The target is the divalent-cation tolerance protein CutA, possibly one domain of it, and the binder is a 63-residue minibinder.

Target sequence: MSRYLIEVPHEEDTVACARVVRIFLTSGSHFLSNADWGCEDGEHYAWIIMEADSREEARTILPPAFRQQARIINLNKFTVEEIDDILRYHRQPVAAT

Starting binder sequence, the first parent sequence: SQAELSRMERELEREVWALIREIRALIMSGDDSYGVMARIRELFTRLDATLDELEAVIKLKNQ

Modelled complex:
Amino acid sequence: MSRYLIEVPHEEDTVACARVVRIFLTSGSHFLSNADWGCEDGEHYAWIIMEADSREEARTILPPAFRQQARIINLNKFTVEEIDDILRYHRQPVAAT
Amino acid sequence: SQAELSRMERELEREVWALIREIRALIMSGDDSYGVMARIRELFTRLDATLDELEAVIKLKNQ
Repeated sequence: MSRYLIEVPHEEDTVACARVVRIFLTSGSHFLSNADWGCEDGEHYAWIIMEADSREEARTILPPAFRQQARIINLNKFTVEEIDDILRYHRQPVAAT
Repeated sequence: SQAELSRMERELEREVWALIREIRALIMSGDDSYGVMARIRELFTRLDATLDELEAVIKLKNQ
């Protein structure tokens, strides 16, 4: 499984935004009900982070009307240990900051 | 007047977001009892009415 960010654009007017929020909240999906929204900050997107077996599996949690417009981004986290190993691999320590 | 329509628009927008926040809080509570589900449906009905009113005000402002 991989971790994905699902970014769903919507129209920027308040009525359009609120209607998309309504659709997500009525879906019965925990993922859609737990979406994060940027509307009040002028960012007209919904965002969902989830684990899935593939990009296309992640896309299918969306209602069909929203699938084609969504951007699906594979996310990674790094530990301090992993970053230290990367820096050691290059044979020269990178100055902090 | 345009000033009155703008005030109504702002008030309706505040109500839309307040309804959405309450609905989301109830859904995220995980309580699927009859009373909570009935409250959620009632709030969605109010949200739809409020959205219709907001849309009408915006249309009047743009005439």

Structures and outcomes alike are computed, not measured: the effect of each replacement is inferred from how confidently a structure prediction model sees the two chains interact.

The first variant is L51M + L54Q, on the binder's second helix. In the parent sequence, Leu51 lies against target Ala18 and Arg19, and Leu54 against target Val15. L51M + L54Q, applied to this binder, is predicted to yield a much looser binder of the target, so the parent sequence stands. The modelled pose is too uncertain to assign new contacts. A likely factor is the polar Gln54 facing a greasy valine, though the pair is not separated.

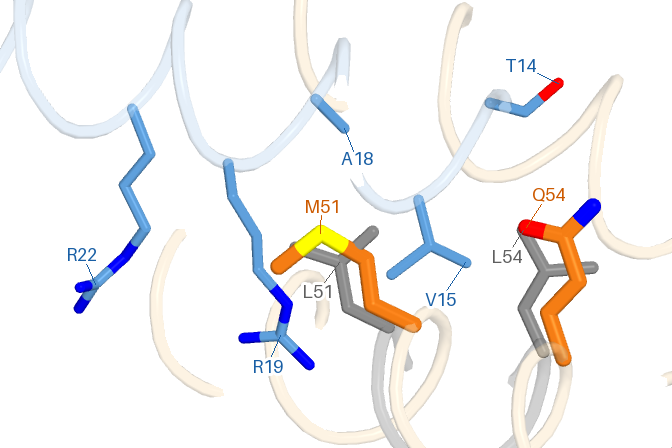
L51M + L54Q on the binder, with target residues Thr14, Val15, Ala18, Arg19 and Arg22 in blue, the old side chains in gray and the new ones in orange. The close-ups each come from a single predicted structure, whose polar contacts are dashed; a bond that most other predictions lack is treated as absent in the text.

The next variant, D52L + E55R, changes two acids further along the same face of helix 2. Asp52 forms a salt bridge with target Arg19; Glu55 forms another and also touches target Val15. For the binder in complex with the target, the D52L + E55R variant is predicted to be a strongly affinity-reducing change, and it is not carried forward. Leu52 has no steady target contact, and Arg55 places a positive charge close to target Arg19. Binder Arg24 gains a salt bridge with target Asp36, but this does not compensate. Lost charge pairing and new repulsion at Arg19 probably explain the drop.

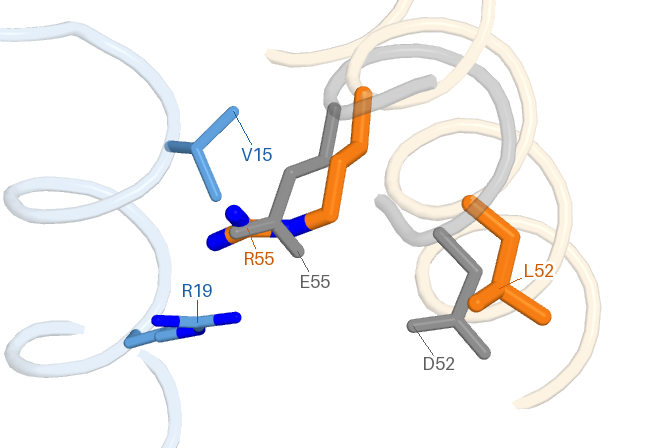
D52L + E55R on the binder, shown with target residues Val15 and Arg19.

I20Q + E55D pairs a change on helix 1 with one on helix 2. Ile20 packs against target Ala18 and Val21, while Glu55 holds its salt bridge with target Arg19. The I20Q + E55D variant is predicted to bind the target far worse, leaving the parent sequence unchanged. No contacts can be read with confidence from the new model. Gln20 puts a polar group where a hydrophobic one sat, and Asp55 keeps the charge on a shorter side chain; either may contribute.

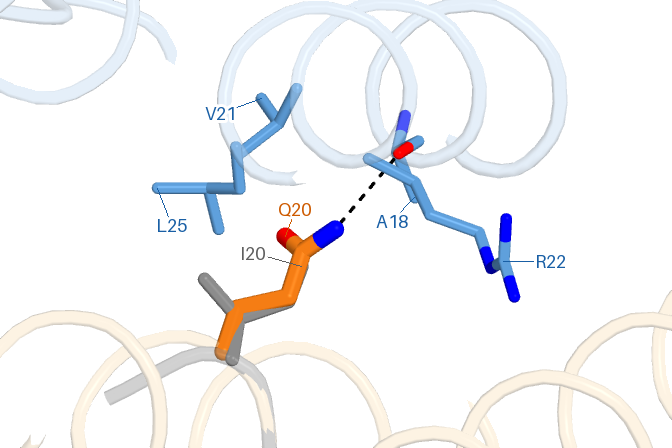
I20Q on the binder, shown with target residues Ala18, Val21, Arg22 and Leu25.

A49R + L60I falls on helix 2, at two positions where neither Ala49 nor Leu60 has a steady target contact. With A49R + L60I in place, the binder is expected to bind the target about as readily as before, and the parent sequence is kept. Arg49 and Ile60 also make no steady contact. The likely reading is that both positions lie outside the interface and tolerate these substitutions.

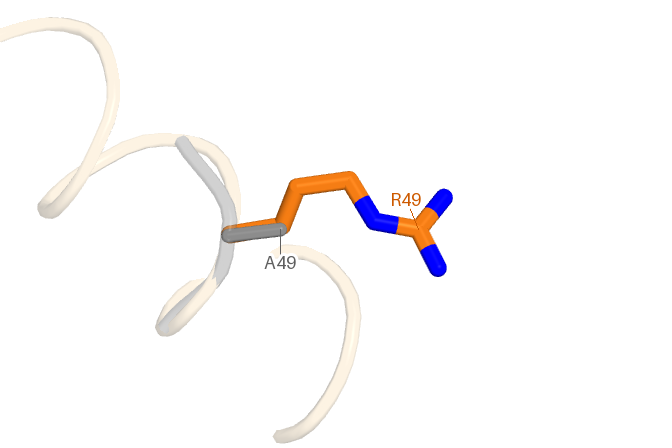
A49R on the binder, with no target residue close enough to be drawn.

R24N + L54V again spans both helices. Arg24 packs against target Leu25 and hydrogen-bonds to target Asn34; Leu54 packs against target Val15. R24N + L54V, applied to this binder, is predicted to yield a looser binder of the target, and the parent sequence stands. Val54 keeps its contact with Val15, whereas Asn24 only grazes target Leu25 and Ser33. The hydrogen bond from binder Glu13 to target Thr14 also disappears. The shorter, polar Asn24 probably covers Leu25 poorly, although L54V may share the blame.

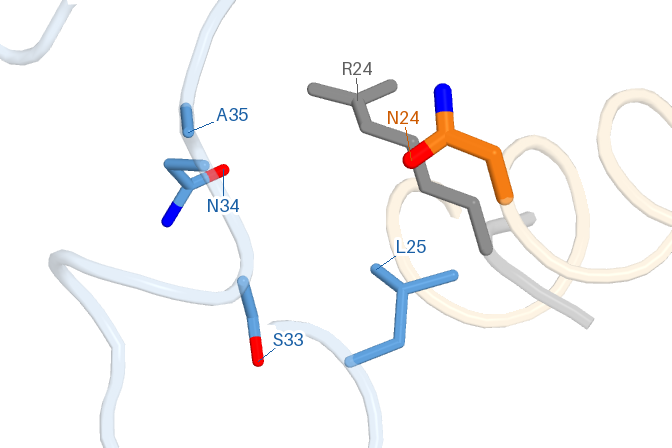
R24N on the binder, shown with target residues Leu25, Ser33, Asn34 and Ala35.

R21P + R24L replaces two arginines on helix 1. Arg21 forms a salt bridge with target Glu40, and Arg24 makes the contacts with Leu25 and Asn34 described above. For the binder in complex with the target, the R21P + R24L variant is predicted to be a strongly affinity-reducing change; neither replacement is retained. Pro21 has no steady target contact, and Leu24 makes only marginal contact with target Leu25 and Ser33. Proline is a poor fit within a helix and cannot replace the lost charge, so R21P is a plausible source of the damage, but the pair does not isolate it.

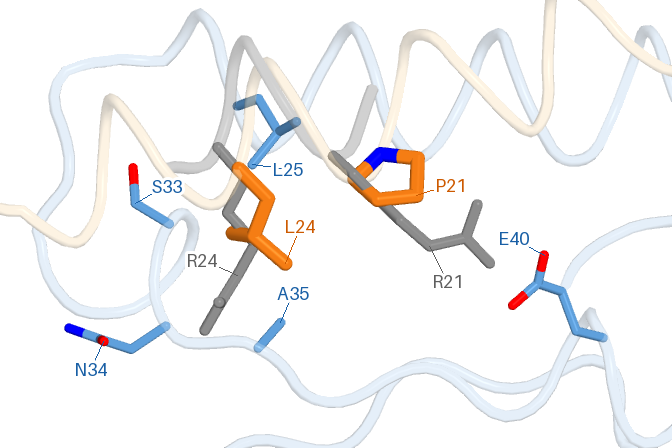
R21P + R24L on the binder, shown with target residues Leu25, Ser33, Asn34, Ala35 and Glu40.

T45N + E53Q changes two helix 2 residues, Thr45 and Glu53, that have no steady contact with the target. The T45N + E53Q variant is predicted to bind the target about the same, and the parent sequence is kept. Asn45 and Gln53 remain without steady contacts. Since the replacements stay polar and away from the interface, a neutral result is unsurprising.

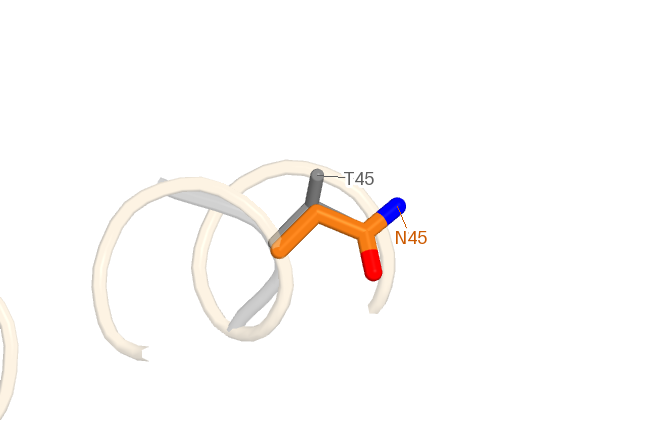
T45N on the binder, with no target residue close enough to be drawn.

L47N + L51F returns to the helix 2 face. Leu47 packs on target Arg22, and Leu51 on target Ala18 and Arg19. With L47N + L51F in place, the binder is predicted to bind the target much less readily, and the parent sequence is unchanged. The model gives no reliable placement for either new side chain. Phe51 is bulkier than leucine and may be too large for this spot, while Asn47 gives up hydrophobic character; the two effects cannot be separated.

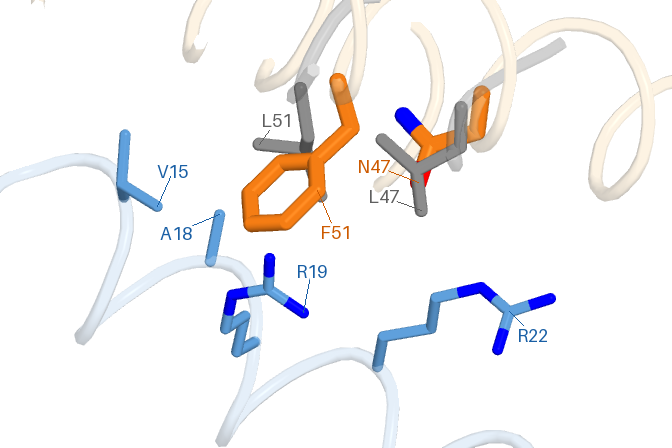
L47N + L51F on the binder, shown with target residues Val15, Ala18, Arg19 and Arg22.

W17K + F44Q replaces one aromatic residue on each helix. Trp17 spreads over target Thr14, Cys17, Ala18 and Cys39; Phe44 covers target Arg22, Leu25 and Thr26. W17K + F44Q, applied to this binder, is predicted to yield a much looser binder of the target, so both aromatics stay. Lys17 only brushes target Glu40, and Gln44 retains Thr26 alone. Binder Arg21 also loses its salt bridge with Glu40. The likely cause is the loss of broad aromatic surface, with no way to rank the two positions.

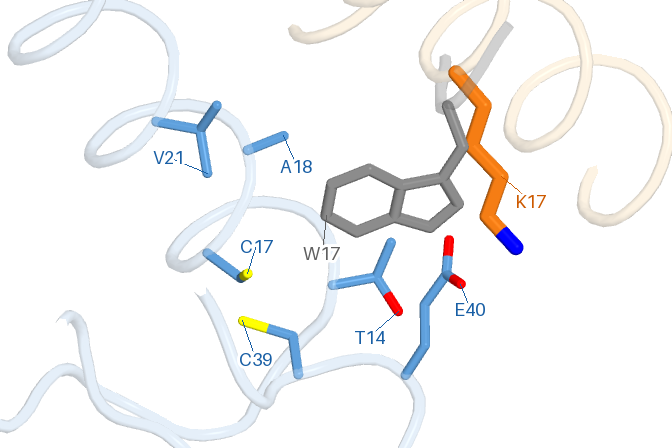
W17K on the binder, shown with target residues Thr14, Cys17, Ala18, Val21, Cys39 and Glu40.

R24V + L51V puts valine at one position on each helix. Arg24 packs on target Leu25 and hydrogen-bonds to target Asn34; Leu51 packs on target Ala18 and Arg19. For the binder in complex with the target, the R24V + L51V variant is predicted to be an affinity-enhancing change, and both replacements enter the parent sequence. Val24 keeps Leu25 but gives up the hydrogen bond. Val51 touches target Val15 and Arg19, and binder Leu54 now also reaches Thr14. Compact hydrophobic side chains appear to suit these places, though the gain belongs to the pair.

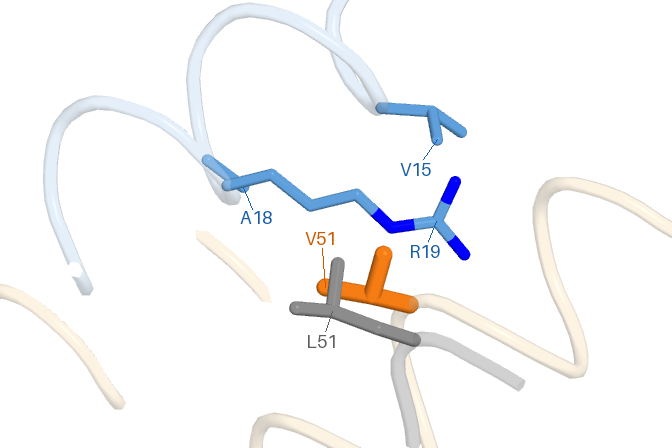
L51V on the binder, shown with target residues Val15, Ala18 and Arg19.

I23A + D48I is built on that updated parent. Ile23, on helix 1, makes slight contact with target Leu25; Asp48, on helix 2, packs on target Arg22 and forms a salt bridge with it. The I23A + D48I variant is predicted to bind the target far worse, and it is dropped. Its pose is too uncertain to show what the new residues touch. Isoleucine cannot pair with the charge on Arg22, which probably matters, although I23A may add to the loss.

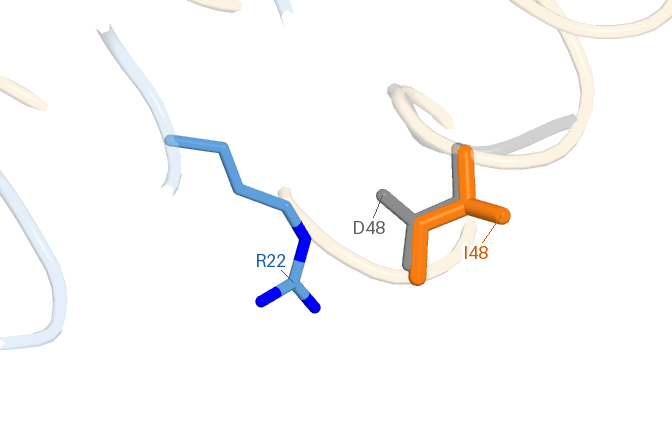
D48I laid onto the pose of the earlier design, shown with target residue Arg22.

V16A + F44L trims one side chain on each helix. Val16 lightly touches target Thr14 and Ala18, and Phe44 packs on target Arg22, Leu25 and Thr26. With V16A + F44L in place, the binder is predicted to bind the target less readily, and the parent sequence stands. Ala16 has no steady contact; Leu44 keeps Arg22 and Thr26 but loses Leu25. Binder Leu47 gains contact with Arg22. Reduced hydrophobic surface is the probable reason, shared between the two positions.

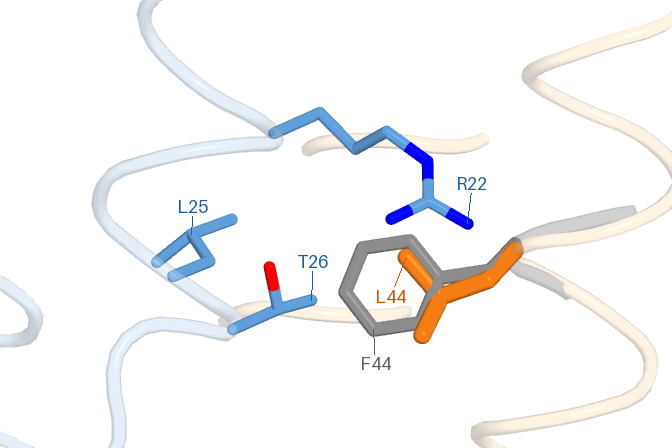
F44L on the binder, shown with target residues Arg22, Leu25 and Thr26.

F44D + D48Y alters both helix 2 residues that meet target Arg22: Phe44, which also covers Leu25 and Thr26, and Asp48, which supplies the salt bridge. F44D + D48Y, applied to this binder, is predicted to yield a much looser binder of the target and is not adopted. Asp44 now forms a salt bridge with Arg22 but loses Leu25, while Tyr48 packs on Arg22 without a charge to pair. Moving the acid to position 44 thus seems not to make up for the missing aromatic ring there.

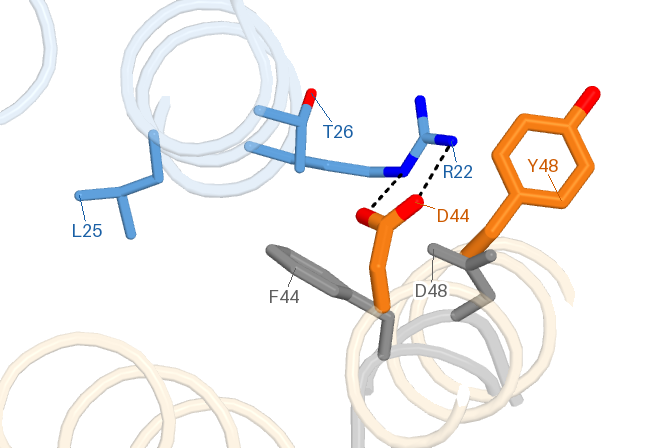
F44D + D48Y on the binder, shown with target residues Arg22, Leu25 and Thr26.

I27V + L54D changes Ile27 on helix 1, which packs on target Leu25, and Leu54 on helix 2, which packs on target Thr14 and Val15. For the binder in complex with the target, the I27V + L54D variant is predicted to be a strongly affinity-reducing change, so the parent sequence remains. No dependable contacts emerge from its model. A charged Asp54 beside Val15 is the likelier problem, since I27V is a mild change, but the combination leaves this unproven.

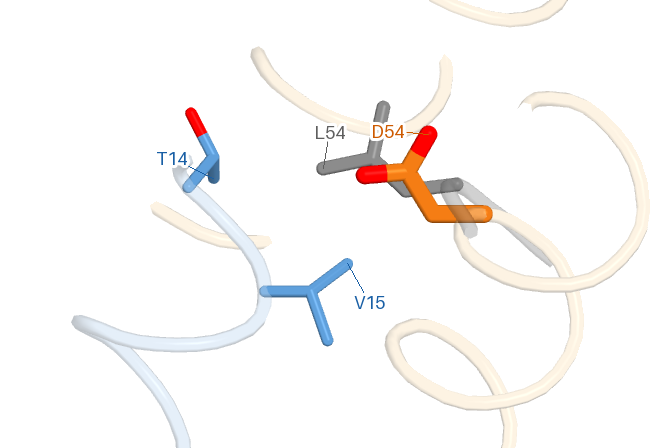
L54D on the binder, shown with target residues Thr14 and Val15.

E13R + I27P lies wholly on helix 1. Glu13 packs on and hydrogen-bonds to target Thr14; Ile27 packs on target Leu25. The E13R + I27P variant is predicted to bind the target far worse and is set aside. Arg13 keeps both interactions with Thr14 and adds a salt bridge with target Asp13, yet Pro27 has no steady contact, and binder Met28 loses target Asn34. The probable culprit is proline, which tends to disrupt helices.

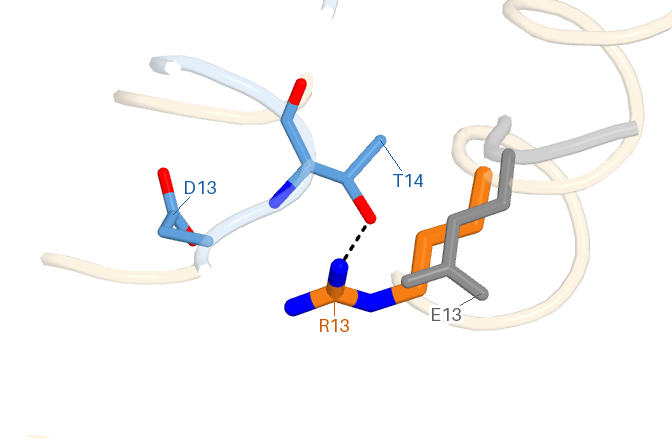
E13R on the binder, shown with target residues Asp13 and Thr14.

I20V + V51L shortens one hydrophobic residue and enlarges another. Ile20 packs on target Ala18 and Val21; Val51 packs on target Val15 and Arg19. With I20V + V51L in place, the binder is predicted to bind the target less readily, and the parent sequence is retained. Val20 only skims Val21, and Leu51 shifts to Ala18, giving up Val15 and Arg19. Smaller bulk at 20 and larger bulk at 51 may both be unfavorable.

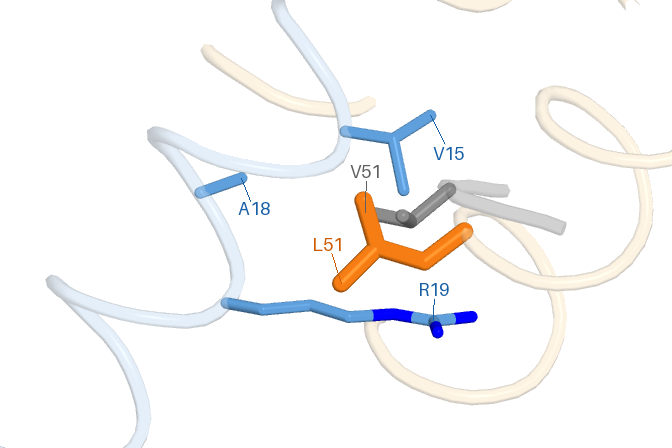
V51L on the binder, shown with target residues Val15, Ala18 and Arg19.

I40K + I58V sits on helix 2. Ile40 has no steady target contact, and Ile58 makes only faint contact with target Val15. I40K + I58V, applied to this binder, is predicted to yield a tighter binder of the target, and both replacements join the parent sequence. Neither Lys40 nor Val58 makes a steady contact, so the contacts do not explain the gain.

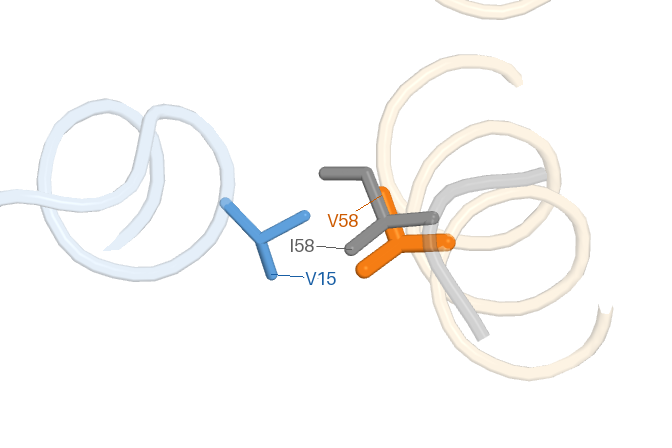
I58V on the binder, shown with target residue Val15.

W17L + D48N is tested on this newer parent. Trp17 packs on target Thr14, Cys17, Cys39 and Glu40; Asp48 packs on and forms a salt bridge with target Arg22. For the binder in complex with the target, the W17L + D48N variant is predicted to be a strongly affinity-reducing change, and neither replacement is kept. The new contacts cannot be assigned. Leucine offers less surface than tryptophan, and asparagine lacks the charge for Arg22; both losses are plausible causes.

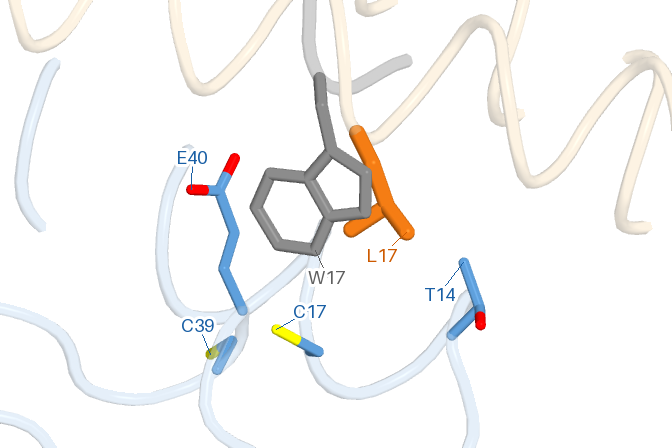
W17L on the binder, shown with target residues Thr14, Cys17, Cys39 and Glu40.

F44V + L54K changes Phe44, packed on target Arg22, Leu25 and Thr26, and Leu54, packed on target Thr14 and Val15. The F44V + L54K variant is predicted to bind the target far worse, and the parent sequence stands. Its modelled pose is again unreliable. Val44 is much smaller than phenylalanine, and Lys54 brings a charge to a mostly hydrophobic contact, so either or both may be responsible.

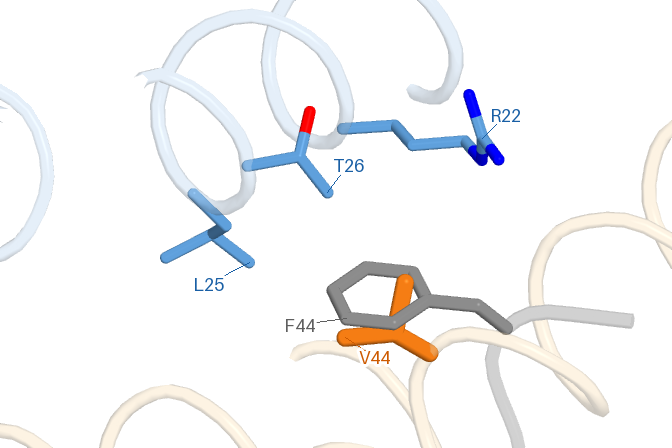
F44V on the binder, shown with target residues Arg22, Leu25 and Thr26.

The overall best design is therefore the starting binder carrying R24V + L51V + I40K + I58V, predicted to bind far better than the start.

Final binder sequence: SQAELSRMERELEREVWALIREIVALIMSGDDSYGVMARKRELFTRLDATVDELEAVVKLKNQ

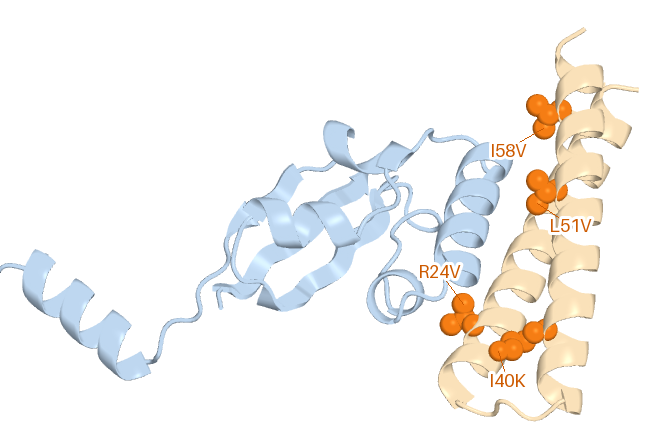
The whole final complex, with the target in pale blue, the binder in pale orange and the side chains that differ from the start as orange spheres.

For this target, the predictions favor a two-helix binder that combines hydrophobic packing with well-placed charges. On helix 1, position 17 favors a large aromatic, as both Lys and Leu appear in much weaker variants. Position 20 favors isoleucine over glutamine or valine, and position 27 a hydrophobic residue that keeps the helix intact. Position 24 accepts valine against target Leu25, even without the hydrogen bond to Asn34. Arg21 supplies a charge partner for target Glu40.

On helix 2, position 44 favors phenylalanine: Gln, Leu, Asp and Val all accompany losses. Position 48 favors an acid facing target Arg22, and positions 52 and 55 favor acids facing target Arg19. Position 51 favors compact valine over Leu, Met or Phe, while position 54 favors leucine, with polar or charged substitutes coinciding with the large losses.

The changes to avoid are proline within helix 1, a positive charge near Arg19, and polar groups against Val15 or Leu25. Positions 45, 49, 53 and 60 look permissive for the replacements tried. Because every variant carries two replacements, these preferences remain provisional for any single position, and whether the final design binds at all is unknown.